Student: The target is the cell division coordinator CpoB from Sphaerotilaceae, possibly just one domain of it: MVLAWRSLALVAALSWTGAAHAGLFDDDEARKAILDLRAKVVALEEANKKLASAQEVQDQLTALRRSMAELVNQNEALRAELAKLRGTNEQLARDFADTQRRLADQLQGFDARLKPLEPLKVALDGKEFQASPEERNQYEAAMGLLRRGEFDDAGAAYQGFLKRFPASGYSDTVRFWLGNAQYGQRQYREAVATFKAFLSGNPSHPRAAEAALALANCQIELKDLKAGRRSLEDVLKTYPGTEAAQAAKERLASLK

The starting design is an 81-residue minibinder: MRFFRDFASFFRFLLRIFSRFSRNPSDSGTLSAIEQHFLMFKELYGKKKARKLAKLFLKKLKKFKNSPEGRELYRFFSRAL

Folding the sequences together gives this model.
Amino acid sequence: MVLAWRSLALVAALSWTGAAHAGLFDDDEARKAILDLRAKVVALEEANKKLASAQEVQDQLTALRRSMAELVNQNEALRAELAKLRGTNEQLARDFADTQRRLADQLQGFDARLKPLEPLKVALDGKEFQASPEERNQYEAAMGLLRRGEFDDAGAAYQGFLKRFPASGYSDTVRFWLGNAQYGQRQYREAVATFKAFLSGNPSHPRAAEAALALANCQIELKDLKAGRRSLEDVLKTYPGTEAAQAAKERLASLK
Amino acid sequence: MRFFRDFASFFRFLLRIFSRFSRNPSDSGTLSAIEQHFLMFKELYGKKKARKLAKLFLKKLKKFKNSPEGRELYRFFSRAL
């Protein structure tokens, strides 16, 4: 019956070690439970570390989304600024093209204004000379008046020409036509003075014979037949073989 | 004084002077005026147009050949041919 005392001592020892006397068998289950809890704690620690890493990745993804949203907003702002700069550049390019066109038109208009001012080569009454376009235009305007028989206006135009352009290459020819315009106005005294001045300055002029005959005709119109006769004789002496000399000869023969 | 626009206008002007000549053919001033204005026309319009004008005046002068002044004008315009 040693086994009964030993069994009671074992039961007592188990009862003495606390309410865990079934705990000798409970000690194996308790040790198993401790090992299972340790394994669960290790697994929970590993799961908690993985969850912390996943949150760090999630935080990084959230930060990356914010950075991407900022970059998208900056990209949109930069594209809007580029569109604005393109619009400004296109307007500036149009304004520059318009300015260049206006400058080209101004330069062409300026050249067109300067070209009429260039000196002209003129060949008139056996002379060659340069004249301004203004001299030529005033000469041609006065000639146009004379051709229309506007002797008053032609005479005024020739006098204005000689006052403005006294040294012109046209001036000798203008004096000749002034005398003719004065004749047409019946200003015979003035025409005599004009033809005399022309002949004294231009004795060898191609129109000199005609001027000398016109001088004689002015004197005849003034009823100064003595002066007219002398002037007709002077045409014959000074300008022999001209048409004016032949007209002077016949005029002299008919003069009474 | 009437304006000349062309050959016909100058011709009409000379016809008016010639009408004055016809009324007083012994007026040396009128004769000289006809001759001088024709010479002016010749210098302004050239030799070819002056010949055409001279031919027209020679036709007008046929009935004045009996006077010295009419004969002078006839010879004058004949030289322009």
């Amino acid at each position: 019956m040693v086994l009964a005392w030993r069994s009671l001592a074992l039961v007592a020892a188990l009862s003495w070690t606390g309410a865990a006397h079934a705990g000798l068998f409970d000690d194996d289950e308790a040790r198993k439970a401790i090992l299972d809890l340790r394994a669960k704690v290790v697994a929970l620690e590993e799961a908690n570390k993985k969850l912390a890493s996943a949150q760090e990745v999630q935080d990084q993804l959230t930060a990356l989304r914010r950075s991407m949203a900022e970059l998208v907003n900056q990209n949109e702002a930069l594209r809007a600024e580029l569109a604005k700069l393109r619009g400004t550049n296109e307007q500036l390019a149009r304004d520059f093209a318009d300015t260049q066109r206006r400058l080209a038109d101004q330069l062409q208009g300026f050249d067109a204004r300067l070209k009429p001012l260039e000196p002209l080569k003129v060949a008139l009454d056996g002379k060659e000379f340069q004249a301004s376009p203004e001299e030529r235009n005033q000469y041609e305007a006065a000639m146009g008046l004379l051709r229309r028989g506007e002797f008053d206006d032609a005479g005024a135009a020739y006098q204005g020409f000689l006052k403005r352009f006294p040294a012109s290459g046209y001036s000798d020819t203008v004096r000749f036509w002034l005398g003719n315009a004065q004749y047409g106005q019946r200003q015979y005294r003035e025409a005599v003075a004009t033809f005399k001045a022309f002949l004294s300055g231009n004795p060898s002029h191609p129109r000199a014979a005609e001027a000398a005959l016109a001088l004689a005709n002015c004197q005849i119109e003034l009823k100064d037949l003595k002066a007219g006769r002398r002037s007709l004789e002077d045409v014959l002496k000074t300008y022999p073989g001209t048409e004016a000399a032949q007209a002077a000869k016949e005029r002299l023969a008919s003069l009474k | 004084m009437r304006f000349f626009r062309d050959f016909a206008s100058f011709f009409r002007f000379l016809l008016r002077i010639f009408s004055r000549f016809s009324r007083n053919p012994s007026d040396s001033g009128t004769l000289s005026a006809i001759e001088q204005h024709f010479l002016m026309f010749k210098e302004l319009y050239g030799k070819k147009k002056a010949r055409k004008l001279a031919k027209l005046f020679l036709k007008k002068l046929k009935k004045f050949k009996n006077s010295p002044e009419g004969r002078e004008l006839y010879r004058f315009f004949s030289r322009a041919l």

What is the site like?

Tutor: It is mostly helical. The target offers nonpolar surface at Leu146, Phe151, Trp177 and Tyr183, amides at Asn180 and Asn217, and charged groups including Arg207, Glu250 and Arg251. Every verdict on binding here comes from assessing predicted structures, so structures and outcomes alike are computed, not measured.

Student: Met40, in the binder's second helix, rests against the target's Phe151 and Asn180. Is M40A likely to make the binder stickier?

Tutor: No, it is predicted to be less sticky, and the variant has no reliable placement on the target. Alanine probably leaves a gap where methionine's long side chain fills space.

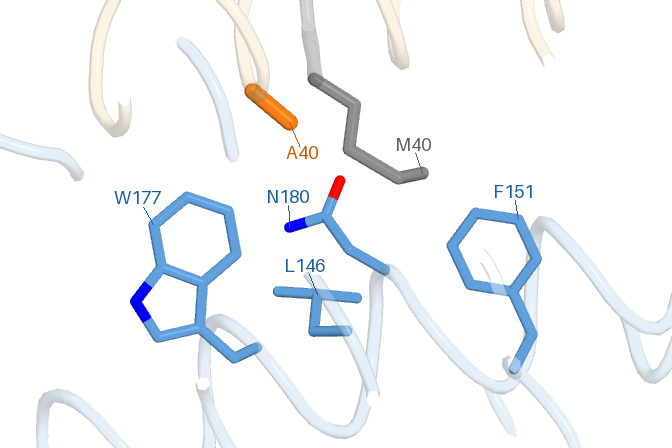
M40A near the target's Leu146, Phe151, Trp177 and Asn180, with the old side chain gray, the new one orange and target residues blue. Each close-up shows one of several predicted models, with close polar atoms joined by dashes; the text follows the consensus of the predictions, so the two can differ.

Student: On the same helix, Lys42 forms a salt bridge with the target's Glu243. Is K42R a predicted upgrade or downgrade?

Tutor: Neither; it is modelled as a sideways move, so lysine stays. Arg42 makes the same bridge, suggesting that either positive side chain serves.

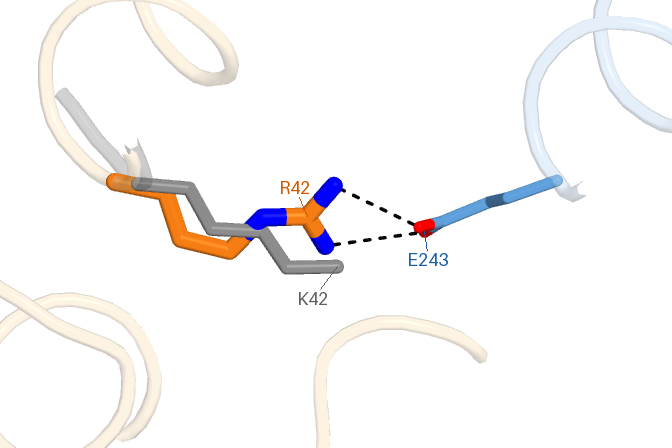
K42R beside the target's Glu243.

Student: Phe4, in the binder's first helix, has no lasting contact with the target. With F4L, would you expect a stronger or weaker binder?

Tutor: Neither; predicted binding is comparable, and the change is not kept. Leu4 makes no consistent contact either, which may be why the swap matters little.

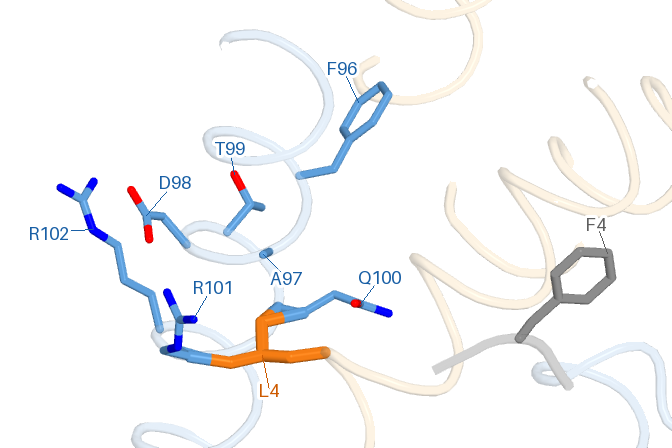
F4L with the target's Phe96 through Arg102, the old binder overlaid on the new pose.

Student: Arg79, in the binder's fourth helix, lies against the target's Gln246 and Glu250, forming a salt bridge with the latter. Does R79H favour or disfavour predicted binding?

Tutor: It disfavours it, and no dependable pose emerges. Histidine is shorter and mostly uncharged at neutral pH, so it probably cannot replace that bridge.

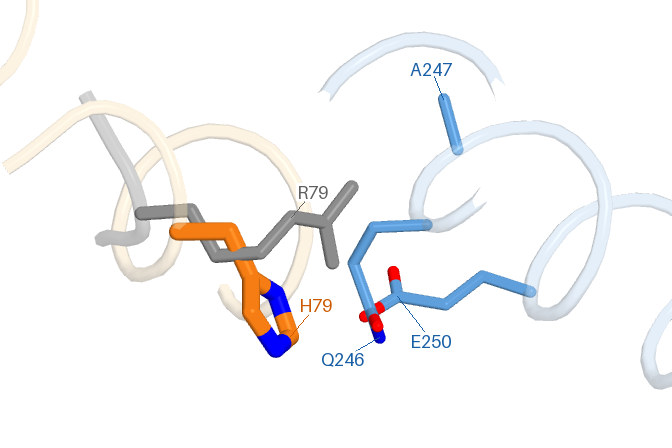
R79H near the target's Gln246, Ala247 and Glu250.

Student: Gln36, in the binder's second helix, hydrogen-bonds to the target's Asn180 and Asn217 and touches Tyr183 and Ala214. Is Q36W likely to make the binder stickier?

Tutor: No, likely less sticky, with the binder's predicted position left uncertain. Glutamine's amide can both donate and accept hydrogen bonds. Tryptophan cannot reproduce that pattern and may be too bulky.

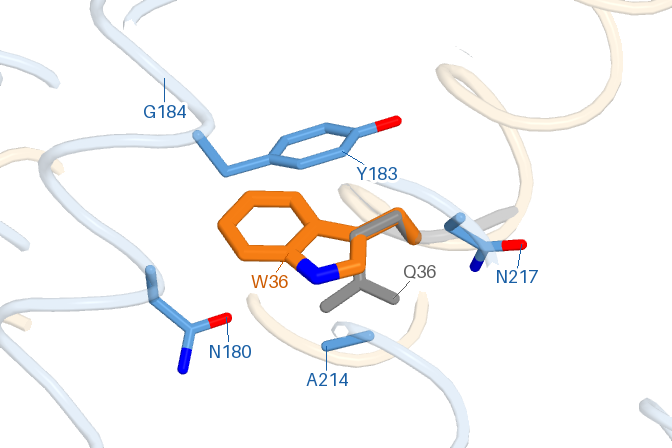
Q36W overlaid on the earlier pose, among the target's Asn180, Tyr183, Ala214 and Asn217.

Student: Ser28, also in the second helix, has a backbone hydrogen bond to the target's Arg251. Is S28E an expected upgrade or downgrade?

Tutor: A predicted upgrade, so this variant becomes the baseline, the design that new changes are made on and compared with. Glu28 keeps the backbone bond and adds a salt bridge to Arg251, while the binder's Glu69 gains one with the target's Lys256. A side chain with more reach than serine may suit this spot, though the benefit need not come from charge alone.

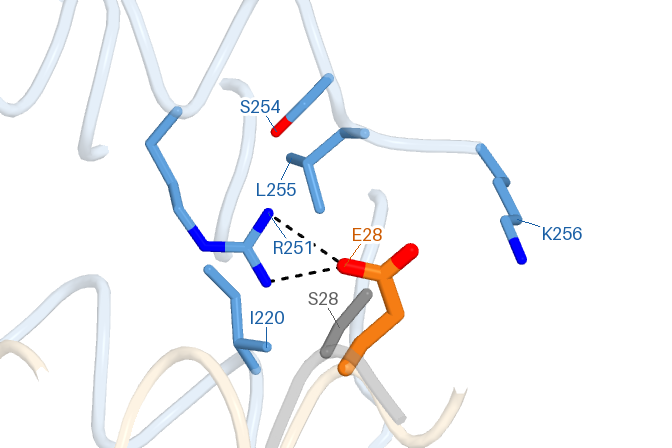
S28E near the target's Ile220, Arg251, Leu255 and Lys256.

Student: Nearby, the binder's Leu31 leans on that same Arg251. Would you expect L31E to give a stronger or weaker binder?

Tutor: Weaker, by prediction, and without a trustworthy pose. An acid beside arginine sounds attractive, but leucine may be covering the nonpolar part of that side chain, a job glutamate does poorly.

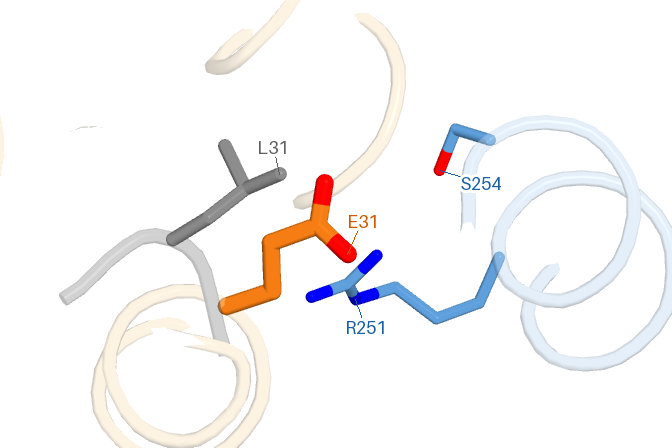
L31E overlaid on the earlier pose, beside the target's Arg251 and Ser254.

Student: Asp27, in a binder loop, makes a salt bridge with the target's Lys223. Does D27Q favour modelled binding or disfavour it?

Tutor: It disfavours it. Gln27 has no stable contact, and the pose shifts. The binder's Phe7, Phe11 and Glu28 now meet the target's Phe96, Leu92 and Lys223, respectively. Its Phe10 leaves the target's Gly149, and Glu28 loses both links to Arg251. The loop's charge pair may help hold the binder in register.

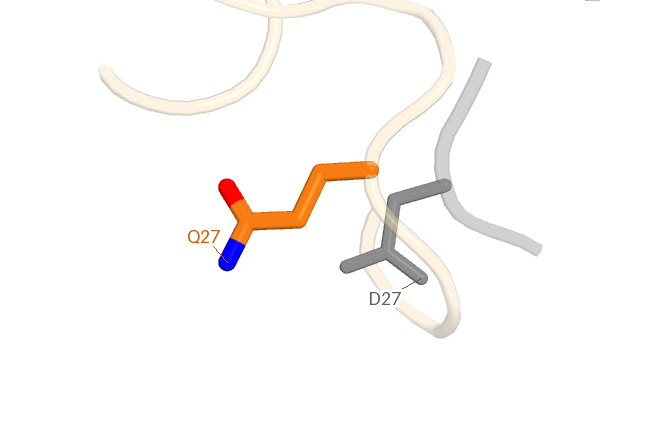
D27Q with the old binder overlaid on the new pose and no target residue near enough to draw.

Student: Phe76, in the binder's fourth helix, only grazes the target's Ala247 and Glu250. Is F76Y likely to make the binder stickier?

Tutor: No, it is expected to be less sticky. Tyr76 settles against Ala247, but the binder's Phe10 and Met40 lose their respective contacts with the target's Gly149 and Phe151. Accommodating the added hydroxyl may disturb packing elsewhere.

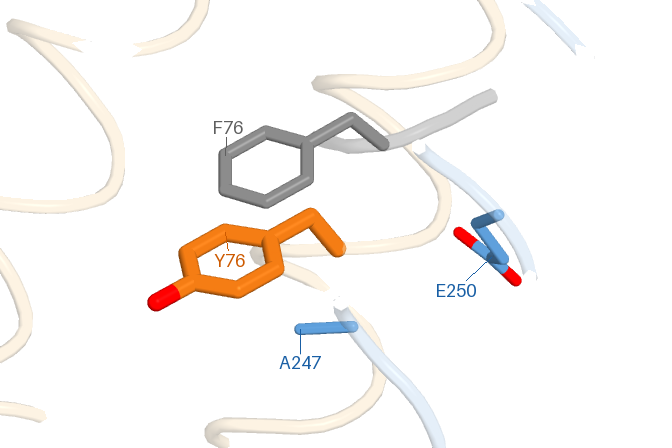
F76Y beside the target's Ala247 and Glu250.

Student: Arg20, in the binder's first helix, sits near the target's like-charged Arg186 and forms a salt bridge with its Glu221. Is R20Q a predicted upgrade or downgrade?

Tutor: A downgrade, with no convincing arrangement of the complex. Glutamine removes repulsion and attraction together, and the attraction may matter more in this baseline.

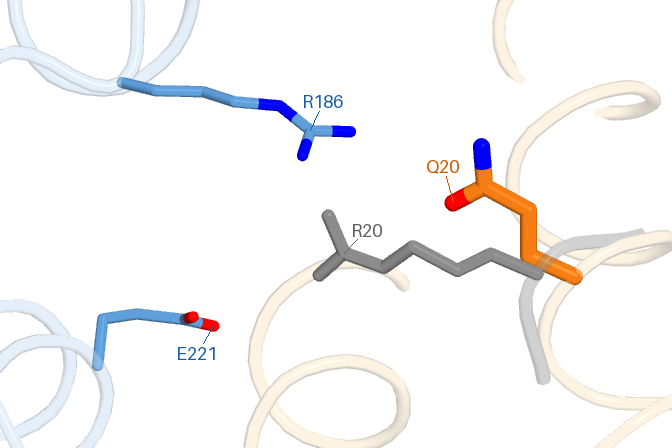
R20Q near the target's Arg186 and Glu221.

Student: Leu44, in the binder's second helix, nestles against the target's Leu146, Arg147 and Trp177. With L44Y, would you predict a stronger or weaker binder?

Tutor: Far weaker, and the prediction cannot place it securely. Leucine probably fits this largely nonpolar patch closely, leaving little room for a long ring with a polar tip.

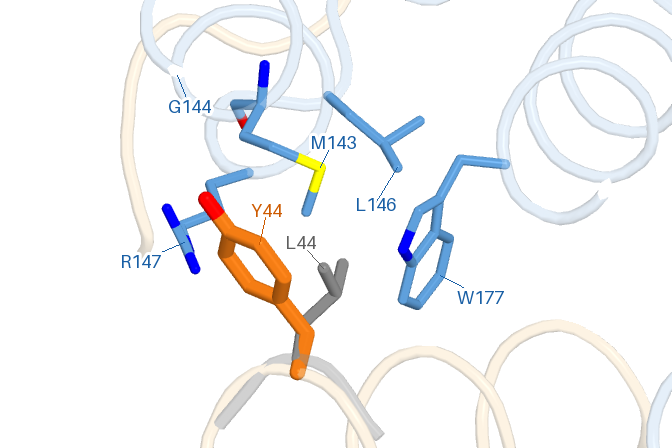
L44Y overlaid on the earlier pose, among the target's Met143, Leu146, Arg147 and Trp177.

Student: On that helix, Ser32 touches the target's Asn217 and hydrogen-bonds to Arg251. Is S32D expected to favour binding or disfavour it?

Tutor: It heavily disfavours predicted binding, leaving no reliable pose. Aspartate may crowd a tight spot, and burying its charge near the target's Glu221 could outweigh any attraction to Arg251.

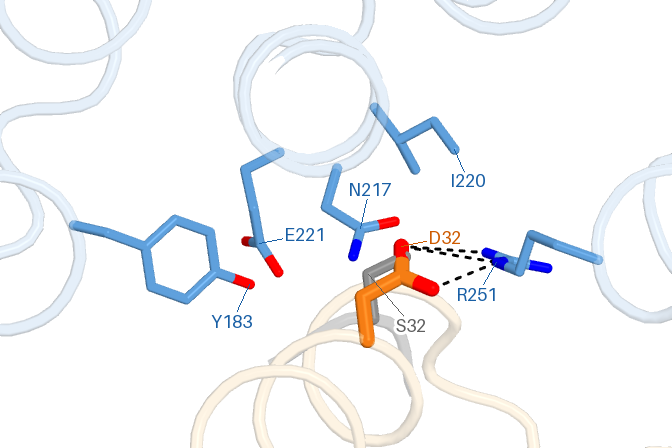
S32D among the target's Tyr183, Asn217, Glu221 and Arg251.

Student: Next door, the binder's Ala33 has a backbone hydrogen bond to the target's Glu221. Is A33Y likely to make the binder stickier?

Tutor: No, predicted binding is about unchanged, so alanine stays. Tyr33 lies against the target's Tyr183 and Arg186 and hydrogen-bonds to the backbone of Gly184. However, the binder loses Asp27's bridge to Lys223 and Glu28's backbone bond to Arg251, while its Phe10 moves from the target's Gly149 to Arg147. Gains and losses appear to cancel.

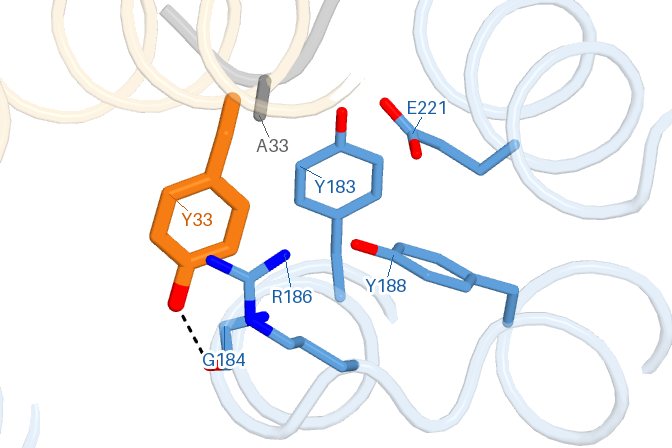
A33Y near the target's Tyr183, Gly184, Arg186 and Glu221.

Student: Phe13, in the binder's first helix, contacts the target's Phe151. For modelled binding, is F13I an upgrade or a downgrade?

Tutor: A large predicted upgrade, making S28E+F13I the baseline. Ile13 touches both Phe151 and Gly149. The binder's Arg75 also gains packing against the target's Glu250, although the bridge from Glu69 to the target's Lys256 goes. A compact, branched hydrophobic group may let the helix seat better than a broad ring does.

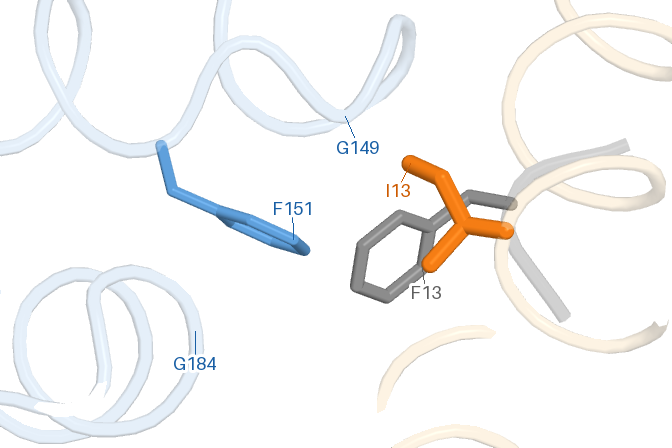
F13I near the target's Gly149, Phe151 and Gly184.

Student: The binder's Gln36 still bonds to the target's Asn180 and Asn217 and rests on Tyr183 and Ala214. Would you expect Q36F to bind more strongly or more weakly?

Tutor: Far more weakly, in the prediction, with no well-defined pose. Phenylalanine's ring cannot replace either hydrogen bond. Together with the tryptophan result, this suggests the position needs a slim polar group.

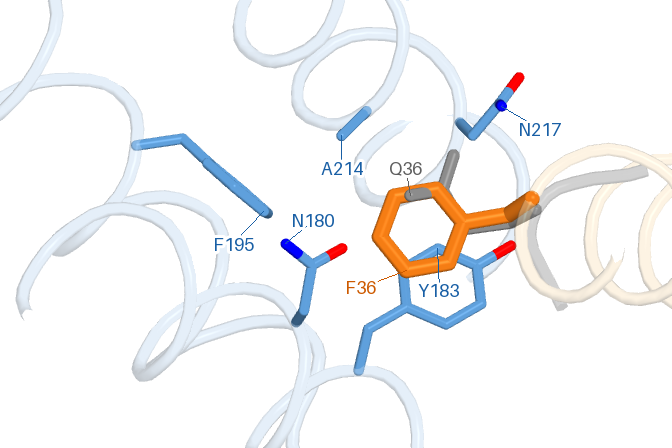
Q36F among the target's Asn180, Tyr183, Phe195, Ala214 and Asn217.

Student: The binder's Glu28 holds the target's Arg251 through a backbone hydrogen bond and a salt bridge. Does E28L favour predicted binding or disfavour it?

Tutor: Neither, it seems, so glutamate stays. Leu28 gives up both links and just brushes the target's Ile220, Ser254 and Leu255. The binder's Ser9 gains a hydrogen bond to the target's Arg148 backbone, while Met40 loses contact with the target's Phe151. The salt bridge thus looks dispensable here, perhaps because the new contacts compensate.

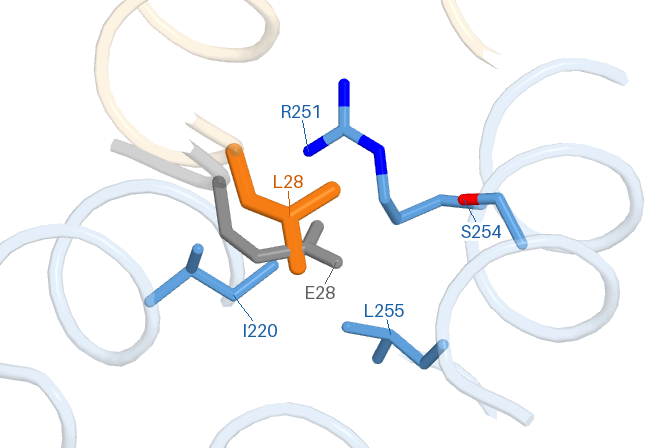
E28L near the target's Ile220, Arg251, Ser254 and Leu255.

Student: Glu43, in the binder's second helix, lies on the target's Trp177 and forms a salt bridge with Arg207, close to the like-charged Glu210. Is E43D likely to make the binder stickier?

Tutor: Yes, it is predicted to be stickier, and E43D joins the baseline. Asp43 has the same partners, including Glu210, so its own contacts do not explain the gain. Elsewhere, the binder's Ser9 bonds to the target's Arg148 backbone, its Glu28 touches Leu255, and its Ser32 bonds to Asn217. The shorter acid may let the binder settle more closely.

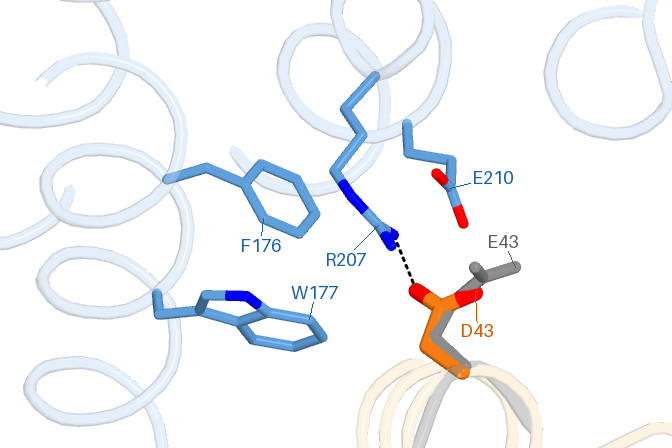
E43D among the target's Phe176, Trp177, Arg207 and Glu210.

Student: The binder's Ile13 sits against the target's Gly149 and Phe151. Is I13A an expected upgrade or downgrade?

Tutor: A large predicted downgrade. Ala13 keeps no regular contact with the target. The binder's Glu72 gains a hydrogen bond to the target's Arg251 backbone, but the bonds just gained by Ser9 and Ser32 disappear. Alanine is probably too short to reach the patch, so isoleucine's advantage over phenylalanine seems to be a matter of fit rather than smallness.

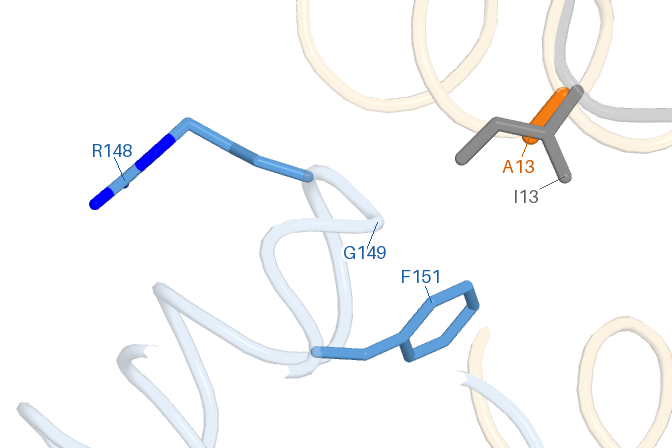
I13A beside the target's Arg148, Gly149 and Phe151.

Student: Which design comes out best overall?

Tutor: S28E+F13I+E43D. It is predicted to bind far better than the starting design, and its interface is modelled with confidence. Its sequence is: MRFFRDFASFFRILLRIFSRFSRNPSDEGTLSAIEQHFLMFKDLYGKKKARKLAKLFLKKLKKFKNSPEGRELYRFFSRAL

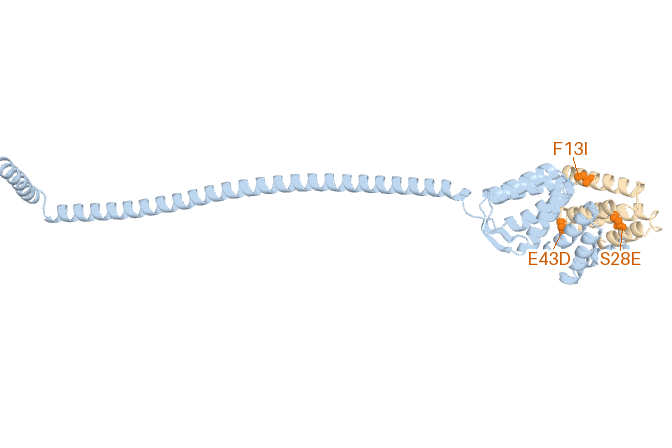
The whole final complex, with the target pale blue, the binder pale orange and the side chains changed by S28E+F13I+E43D as orange spheres.

Student: So what does this target want from a binder?

Tutor: The predictions favour an interface built around the binder's second helix, with closely sized hydrophobic side chains: Met40 against the target's Phe151, and Leu44 against Leu146, Arg147 and Trp177. From the first helix, a medium, branched residue at position 13 covers the target's Gly149 and Phe151.

Among the binder's polar positions, they favour an amide at 36 for the target's two asparagines, a small neutral serine at 32, and a short acid at 43 facing the target's Arg207. The binder's Asp27 and Arg79 supply opposite charges to the target's Lys223 and Glu250, and its Arg20 and Leu31 also look worth keeping. Glutamate is preferred to serine at 28, though leucine does comparably. Positions 4, 33 and 42 tolerate the changes tried.

The predictions argue against aromatic rings at binder positions 36 and 44, alanine at 13 or 40, acids at 31 or 32, tyrosine at 76, and removing the charge at 20, 27 or 79.